# Reshaping an antibody interface against a YdhG-like protein

The starting design was an antibody Fv that sat against a helix and loop surface of a YdhG-like domain-containing protein, mainly through its heavy chain.

Target: MNPSERIDQQIAALNDWRGHMMTRLRKLILEADPDITEEWKWETAVWSHQGLVCAVGAFKQTIKMNFFQGAFLEDPQKLFNAGLDAKKTRAIDFREGHTVDESALKDLIRAAVAHNSGGKRG

Starting design: VH: QVQLVQSGAEVKKPGSSVKVSCKASGYTFKKYYIHWVRQAPGQGLEWMGIIYISLDIIYYNQRFKGRVTITADESTSTAYMELSSLRSEDTAVYYCARRGSSVSVIAYWGQGTLVTVSS VL: DIVMTQTPLSLSVTPGQPASISCRSSQSLDSRFLGTQLHWYLQKPGQSPQLLIYKVSNRASGVPDRFSGSGSGTDFTLKISRVEAEDVGVYYCMQSKLAPLTFGQGTKLEIK

Predicted complex (target, then binder):
């Protein structure tokens, strides 16, 4: 079973706002860059482009989107709200009813892709 | 009171298609998701897929890939399941279903639609 | 797919006596963040399925306390402490840990 199919299985079984949010975030990730690939690691949906970009996981009351190199990214819209003291990672914790700024999120994803390619601009 | 009311029984020939409707009432249609589940005569229940209505994104059971289409119309609060290239083994009662209001488990079921496929 | 296996497939019970139905999954249904994703449904004759027990042991609204569920991992049990005439039907276990959602083959309960 390929990674995209494993991600489908997880999302489809959630049957609530978390399945909806994961679906929405997945769509935004793939729209941000056509070369992003889906992976299944640590029983979690992971996206990569010349290295790890982000992961999305479901928790009791949150959907957590982790950016593996988030500490090195510009975040002008202050989307990161968790893991703010971590050395490399940053996260966005979404709760039910959380409004997603799609344009800002795609820009953040593109910044993560650019960082992996060594071409970041601050 | 949540209600899911399905279209009536149908008799179909092999190779044709059927489209079953599921009209929802008593709640905000796009806030919840619709499952489709079937039950062949004398057999158990088989999950067919789920639609995330406001996103218009569907997750299908792979065994129906290419033959099933699940859709929804928000303006009429109606979900649809269309099954093509019908075979005799597709004879079944088809249900739409929704999760409970306070639990993320299927809890509300339509009354079922019998689809009979025979030559 | 996660395969769900029920035993027995048929059960004939004298009114007032207990009944027990076993369900086994081909892989663990435990989920650290979501709870154990095993549920029970009753389909009475001529009716749609109805939710009986969710997440192993939680009774759905309106379900009498003579119904109880237990188990973890891959082994689960539904018990009826005293069977009544209204309990006649087919009992299904179902897992919602991974799509496709899958049901056991069913256990038919009859009164003798």
């Amino acid at each position: 079973m390929n990674p995209s199919e494993r991600i489908d299985q997880q999302i489809a079984a959630l049957n609530d706002w978390r399945g909806h949010m994961m679906t929405r975030l997945r769509k935004l990730i793939l729209e941000a860059d056509p070369d992003i690939t889906e992976e299944w690691k640590w029983e979690t949906a992971v996206w990569s482009h010349q290295g790890l970009v982000c992961a999305v996981g479901a928790f009791k009351q949150t959907i957590k989107m982790n950016f593996f190199q988030g500490a090195f990214l510009e975040d002008p819209q202050k989307l990161f709200n968790a893991g703010l003291d971590a050395k490399k990672t940053r996260a966005i914790d979404f709760r039910e009813g959380h409004t997603v700024d799609e344009s800002a999120l795609k820009d953040l994803i593109r910044a993560a892709v650019a960082h992996n390619s060594g071409g970041k601009r601050g | 009171q949540v209600q899911l009311v399905q279209s009536g029984a149908e008799v179909k020939k092999p190779g044709s298609s059927v489209k079953v409707s599921c009209k929802a009432s008593g709640y905000t249609f796009k806030k919840y998701y619709i499952h489709w589940v079937r039950q062949a005569p004398g057999q158990g229940l088989e999950w067919m897929g789920i639609i995330y209505i406001s996103l218009d994104i569907i997750y299908y059971n792979q065994r129906f890939k290419g033959r099933v289409t699940i859709t929804a119309d928000e303006s009429t609060s109606t979900a649809y399941m269309e099954l093509s290239s019908l075979r005799s083994e597709d004879t079944a009662v088809y249900y739409c279903a929704r999760r409970g209001s306070s639990v993320s488990v299927i809890a509300y079921w339509g009354q079922g639609t019998l689809v009979t496929v025979s030559s | 797919d996660i395969v769900m296996t029920q035993t027995p497939l048929s059960l004939s019970v004298t009114p007032g006596q207990p009944a027990s139905i076993s369900c086994r999954s081909s892989q663990s249904l435990d989920s650290r963040f979501l709870g154990t994703q095993l549920h029970w449904y009753l389909q009475k004759p001529g009716q749609s399925p109805q939710l009986l027990i969710y997440k192993v042991s939680n009774r759905a609204s309106g379900v009498p306390d003579r119904f109880s569920g237990s188990g973890s991992g891959t082994d689960f049990t539904l018990k009826i402490s005293r069977v009544e005439a209204e309990d006649v039907g087919v009992y299904y276990c179902m897992q919602s840990k991974l799509a496709p959602l899958t049901f056991g083959q069913g256990t038919k309960l009859e009164i003798k």

Numbering is sequential along each chain, and antibody residues are marked heavy or light. Heavy CDR-H2 lay across target D8, I11, A12, G19, H20 and T23, while CDR-H1 and CDR-H3 met the loop carrying target N15 and D16. The light chain reached target Q9, A13 and F59. Every structure and outcome here reflects a computer model's prediction, not a laboratory measurement.

Each variant was built on the working design, the best one so far, and compared with it.

## 1. Heavy Y33A + Y52L

Heavy Y33 rested against target D16 and H20, while heavy Y52 touched target G19 and H20 and hydrogen-bonded to the I11 backbone. Predicted affinity fell sharply, and the variant could not be placed reliably. Removing both rings probably hollowed out the interface around target H20.

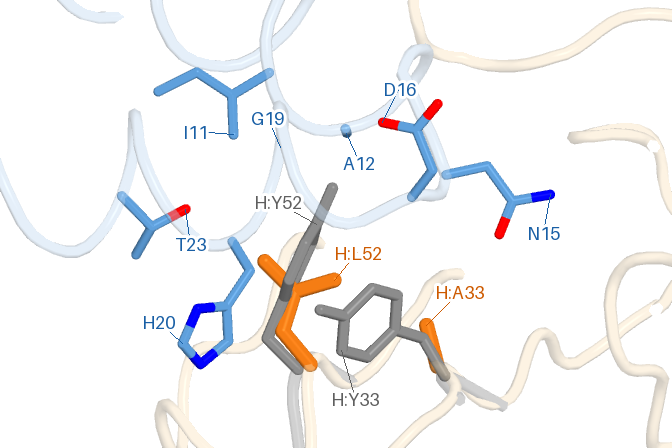
Heavy Y33A + Y52L laid onto the earlier pose, with old side chains gray, new ones orange and target residues, including I11, D16 and H20, blue. Dashes in these pictures mark polar contacts in a single prediction; the text goes by what most predictions agree on, which may be fewer bonds.

## 2. Heavy I106P

Heavy I106, in CDR-H3, only grazed target N15. Proline was predicted to diminish binding greatly, leaving no dependable pose. So small a contact hardly explained the loss; proline may have distorted the loop by restricting its backbone.

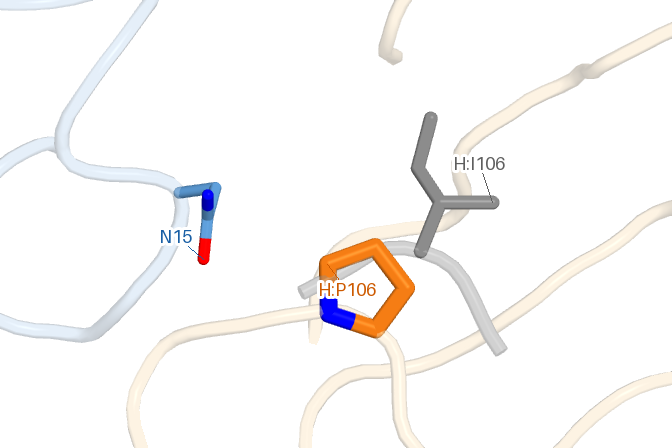
Heavy I106P beside target N15.

## 3. Heavy Y33S + light S96I

Heavy Y33 contacted target D16 and H20, and light S96 brushed target A13. This variant was expected to be a much weaker binder, and its placement was uncertain. Serine may have left a gap, or isoleucine may have crowded its neighbours.

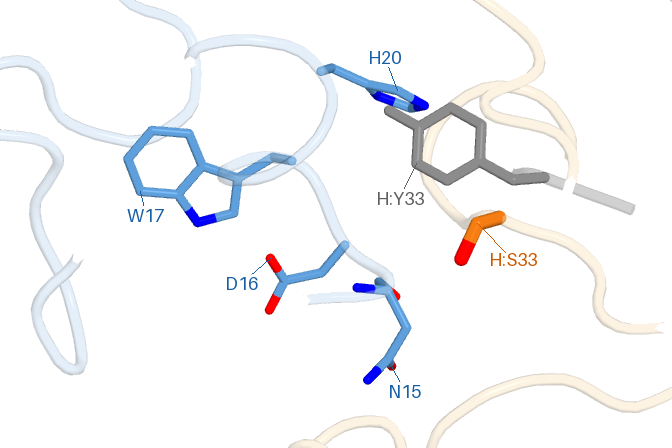
Heavy Y33S near target N15, D16 and H20.

## 4. Heavy Y33Q + V103I

Heavy Y33 lay against target D16 and H20, whereas heavy V103 had no consistent target contact. Predicted affinity rose, and this became the working design.

Heavy Q33 only skimmed target N15 and D16, and heavy I103 found no lasting partner. Elsewhere, heavy I50 reached target N15, and heavy Y52 and the heavy S104 backbone gained hydrogen bonds to that residue, although light A99 lost target A12. The slimmer glutamine may have let the target loop settle closer, but neither replacement was tested alone.

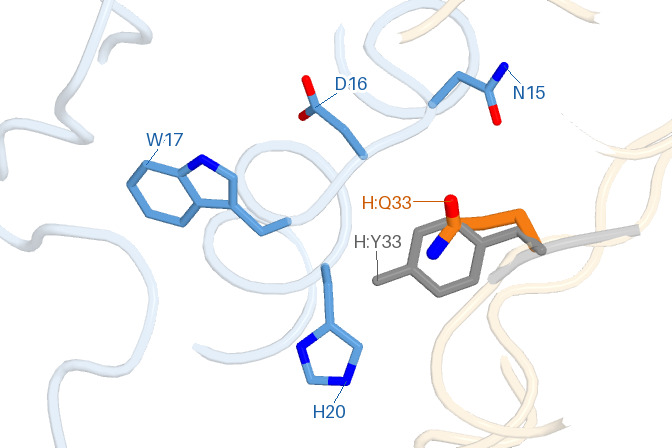
Heavy Y33Q near target N15, D16 and H20.

## 5. Heavy I58V + S104N

Heavy I58 made no regular target contact; heavy S104 touched target D16 and bonded to N15 through its own backbone. Predicted affinity held about level, so the working design stayed.

Heavy N104 and Q33 hydrogen-bonded to target D16, and the light chain gained contacts with target A12 and L14. However, heavy positions 50, 52 and 104 lost their links to target N15, so gains and losses plausibly cancelled.

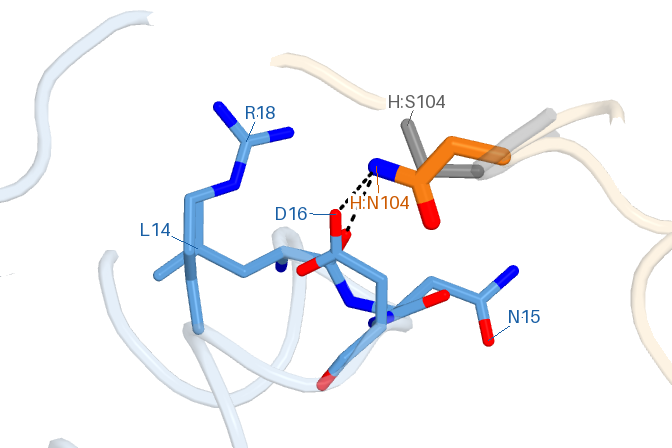
Heavy S104N with target L14, N15, D16 and R18.

## 6. Heavy Q33Y + light Q37E

Heavy Q33 lightly touched target N15 and D16, and light Q37 had no persistent target partner. The pair was predicted to diminish binding.

The restored tyrosine contacted target N15, D16 and H20, yet heavy Y52 and S104 lost their hydrogen bonds to target N15. This suggested that a residue can make more contact itself while costing its neighbours theirs, though the new charge at light E37 may also have mattered.

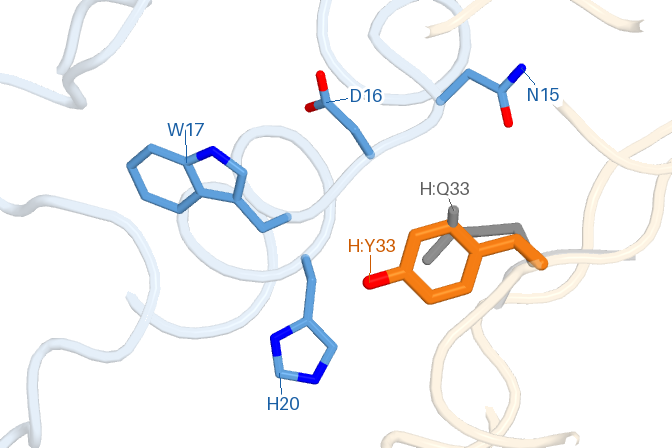
Heavy Q33Y near target N15, D16 and H20.

## 7. Heavy R99L + light K97W

Heavy R99 lay against target N15 and D16 and hydrogen-bonded to the N15 backbone; light K97 grazed target A13. Predicted affinity fell steeply, and no trustworthy pose emerged. Leucine removed a positive hydrogen-bond donor beside acidic target D16, a likely cost, although the bulky tryptophan could have contributed.

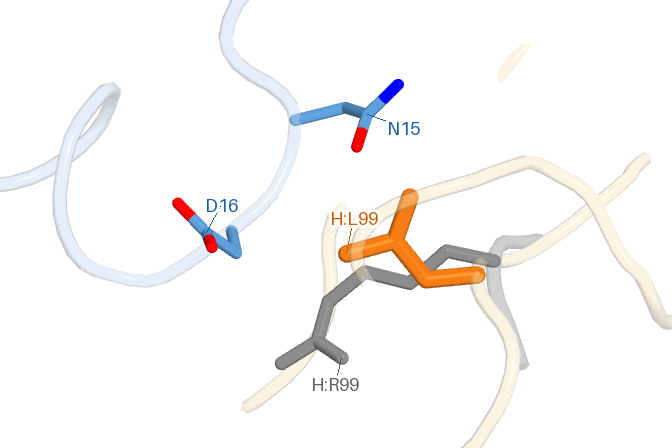
Heavy R99L beside target N15 and D16.

## 8. Heavy Y52Q

Heavy Y52 pressed against target I11, G19 and H20 and bonded to the I11 and N15 backbones. With glutamine there, a far weaker binder was expected. No reliable contacts could be read, but this single replacement suggested that a flexible polar side chain could not stand in for the ring.

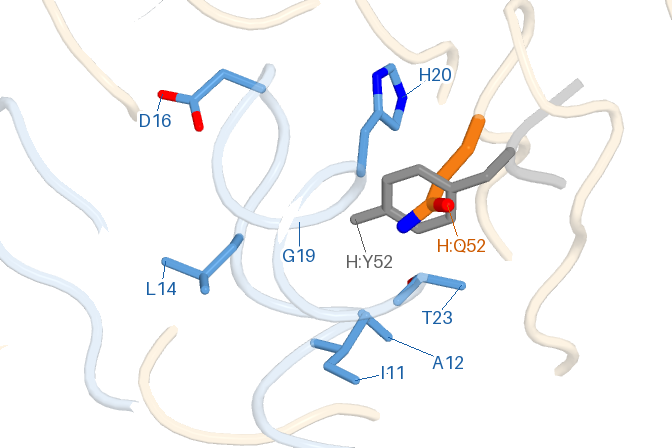
Heavy Y52Q among target I11, G19 and H20.

## 9. Heavy L55W + R99T

Heavy L55 touched target H20, T23 and R24, while heavy R99 engaged target N15 and D16. These replacements were predicted to diminish binding severely, and the complex had no convincing arrangement. Tryptophan may have been too large against the helix, or threonine too short to reach the loop.

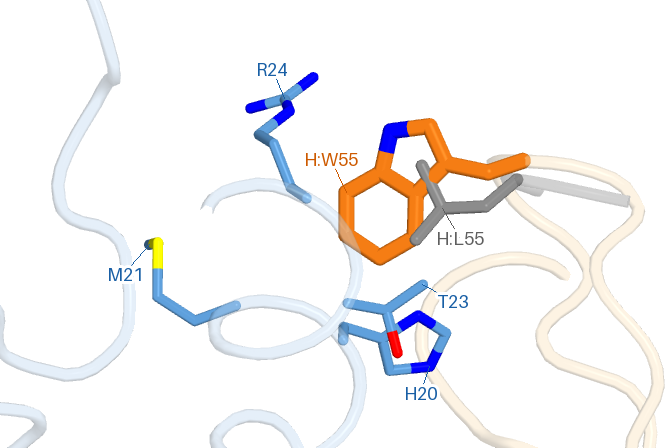
Heavy L55W near target H20, T23 and R24.

## 10. Heavy I57T

Heavy I57 leaned on target T23. Threonine was predicted to boost binding and was carried forward. It kept that contact, reached target K27 and hydrogen-bonded to it. Threonine branches like isoleucine but carries a hydroxyl, which probably suited this polar stretch of helix.

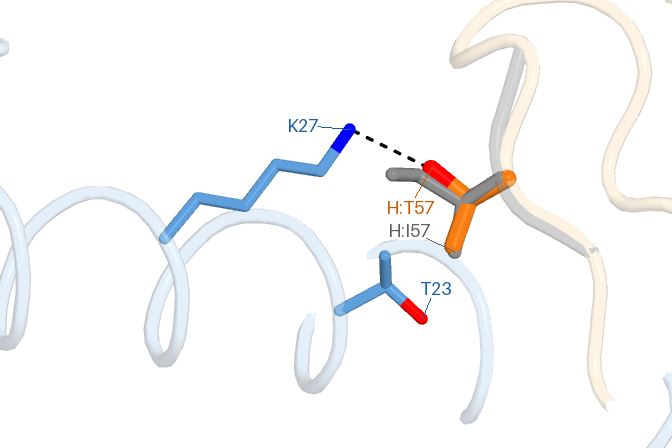
Heavy I57T beside target T23 and K27.

## 11. Heavy Y52N + Y59F

Heavy Y52 contacted target I11, N15, G19 and H20. Heavy Y59 covered target D8, I11 and A12 and hydrogen-bonded to T23. Predicted affinity fell a long way, with no credible pose. Given variant 8, losing the heavy Y52 ring was a plausible cause, leaving the value of the heavy Y59 hydroxyl unresolved.

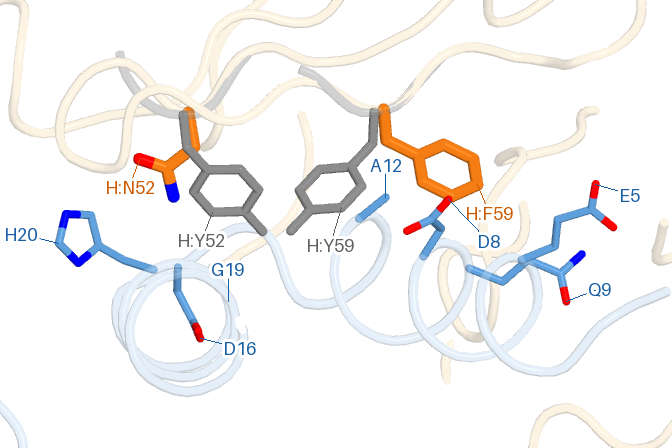
Heavy Y52N + Y59F laid onto the earlier pose, near target D8, A12, G19 and H20.

## 12. Heavy L55V + I58V

Heavy L55 touched target H20 and T23, and its backbone bonded to target K27; heavy I58 had no stable target contact. The variant was expected to be a stronger binder and became the working design.

Heavy V55 kept the backbone bond and rested on target T23 and R24. Heavy Q33 now contacted target N15 and H20, hydrogen-bonding to the latter. The shorter heavy V55 may have made room around that histidine, although an indirect effect of heavy V58 remained possible.

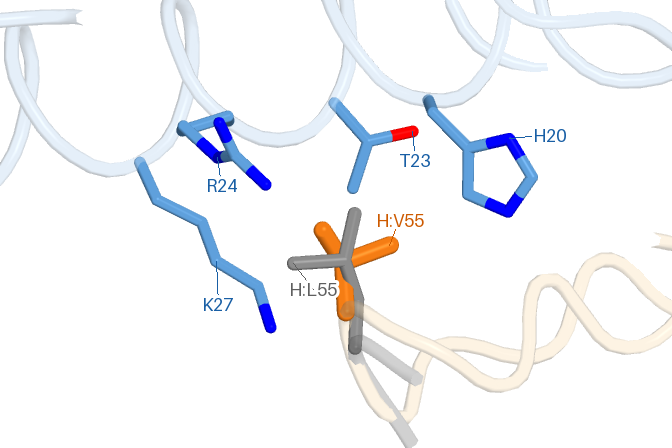
Heavy L55V with target H20, T23, R24 and K27.

## 13. Heavy Q33H + I50V

Heavy Q33 met target N15, D16 and H20, and heavy I50 touched target A12 and N15. Predicted affinity fell.

Heavy H33 hydrogen-bonded to target N15 and H20, but heavy V50 retained only target A12. Heavy H35 lost its packing against target N15, and heavy Y52 traded its bond to that residue's backbone for one to target L14. The looser fit around target N15 may have outweighed the new bonds.

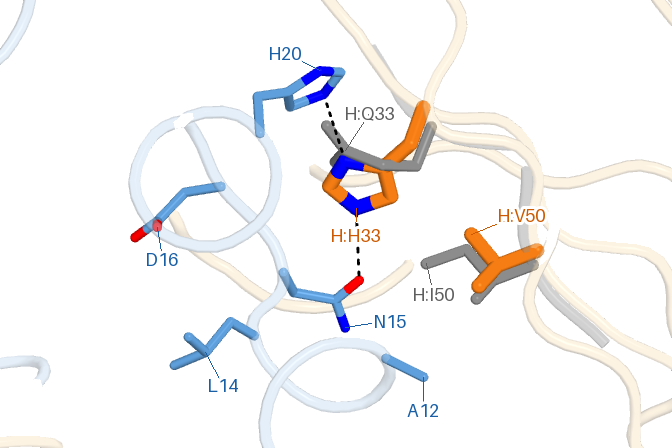
Heavy Q33H + I50V near target A12, N15, D16 and H20.

## 14. Heavy Y52F + S104N

Heavy Y52 bonded to the backbones of target I11 and N15, and heavy S104 to target N15 and D16. Predicted affinity was essentially unchanged, and the working design was retained.

Heavy F52 lost those hydrogen bonds but lay against target I11, A12, G19 and H20, while heavy N104 preserved serine's contacts. Heavy Q33 and S54 lost their bonds to target H20, with heavy Q33 gaining one to the target L14 backbone. Alongside variant 8, this suggested that the ring mattered more than its hydroxyl.

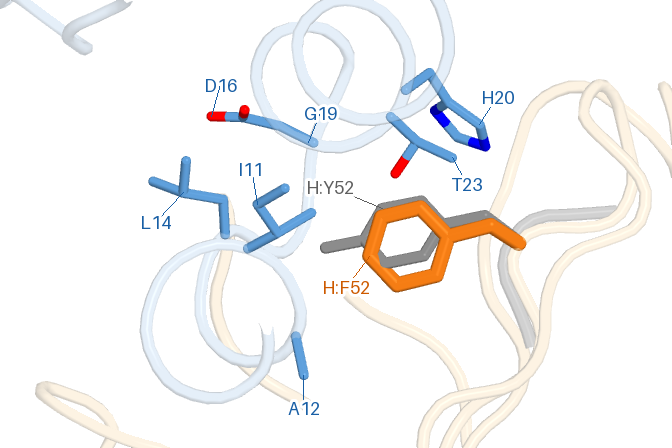
Heavy Y52F among target I11, A12, G19 and H20.

## The final design and what the target favors

The best design was variant 12, carrying heavy Y33Q + L55V + I57T + I58V + V103I. It was expected to be a far stronger binder than the start, with a confidently modelled interface.

Final design: VH: QVQLVQSGAEVKKPGSSVKVSCKASGYTFKKYQIHWVRQAPGQGLEWMGIIYISVDTVYYNQRFKGRVTITADESTSTAYMELSSLRSEDTAVYYCARRGSSISVIAYWGQGTLVTVSS VL: DIVMTQTPLSLSVTPGQPASISCRSSQSLDSRFLGTQLHWYLQKPGQSPQLLIYKVSNRASGVPDRFSGSGSGTDFTLKISRVEAEDVGVYYCMQSKLAPLTFGQGTKLEIK

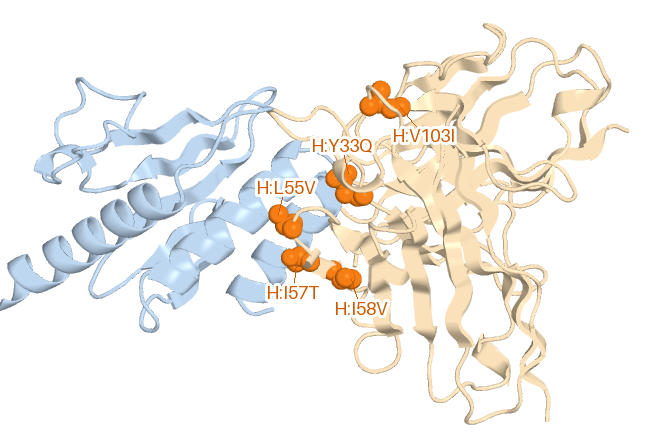
The final complex, with the target pale blue, the antibody pale orange and side chains differing from the start as orange spheres.

The predictions favor an aromatic ring at heavy 52, against target I11, G19 and H20, and a close fit around target N15 and D16. That fit came from heavy Q33, H35, I50 and the positively charged R99, with serine or asparagine tolerated at heavy 104. Toward target T23 and K27, they favor compact side chains: threonine at heavy 57, the only gain isolated by a single replacement, and probably valine at heavy 55. Heavy Y59 and light F33, A99 and L101 supplied further contacts, though none was tested alone.

The predictions argue against proline at heavy 106 and a nonaromatic residue at heavy 52. Less certainly, because the replacements came in pairs, they disfavor very small residues at heavy 33, tryptophan at heavy 55 and losing arginine at heavy 99. They also gave no net reward for new hydrogen bonds that came at the expense of the fit around target N15.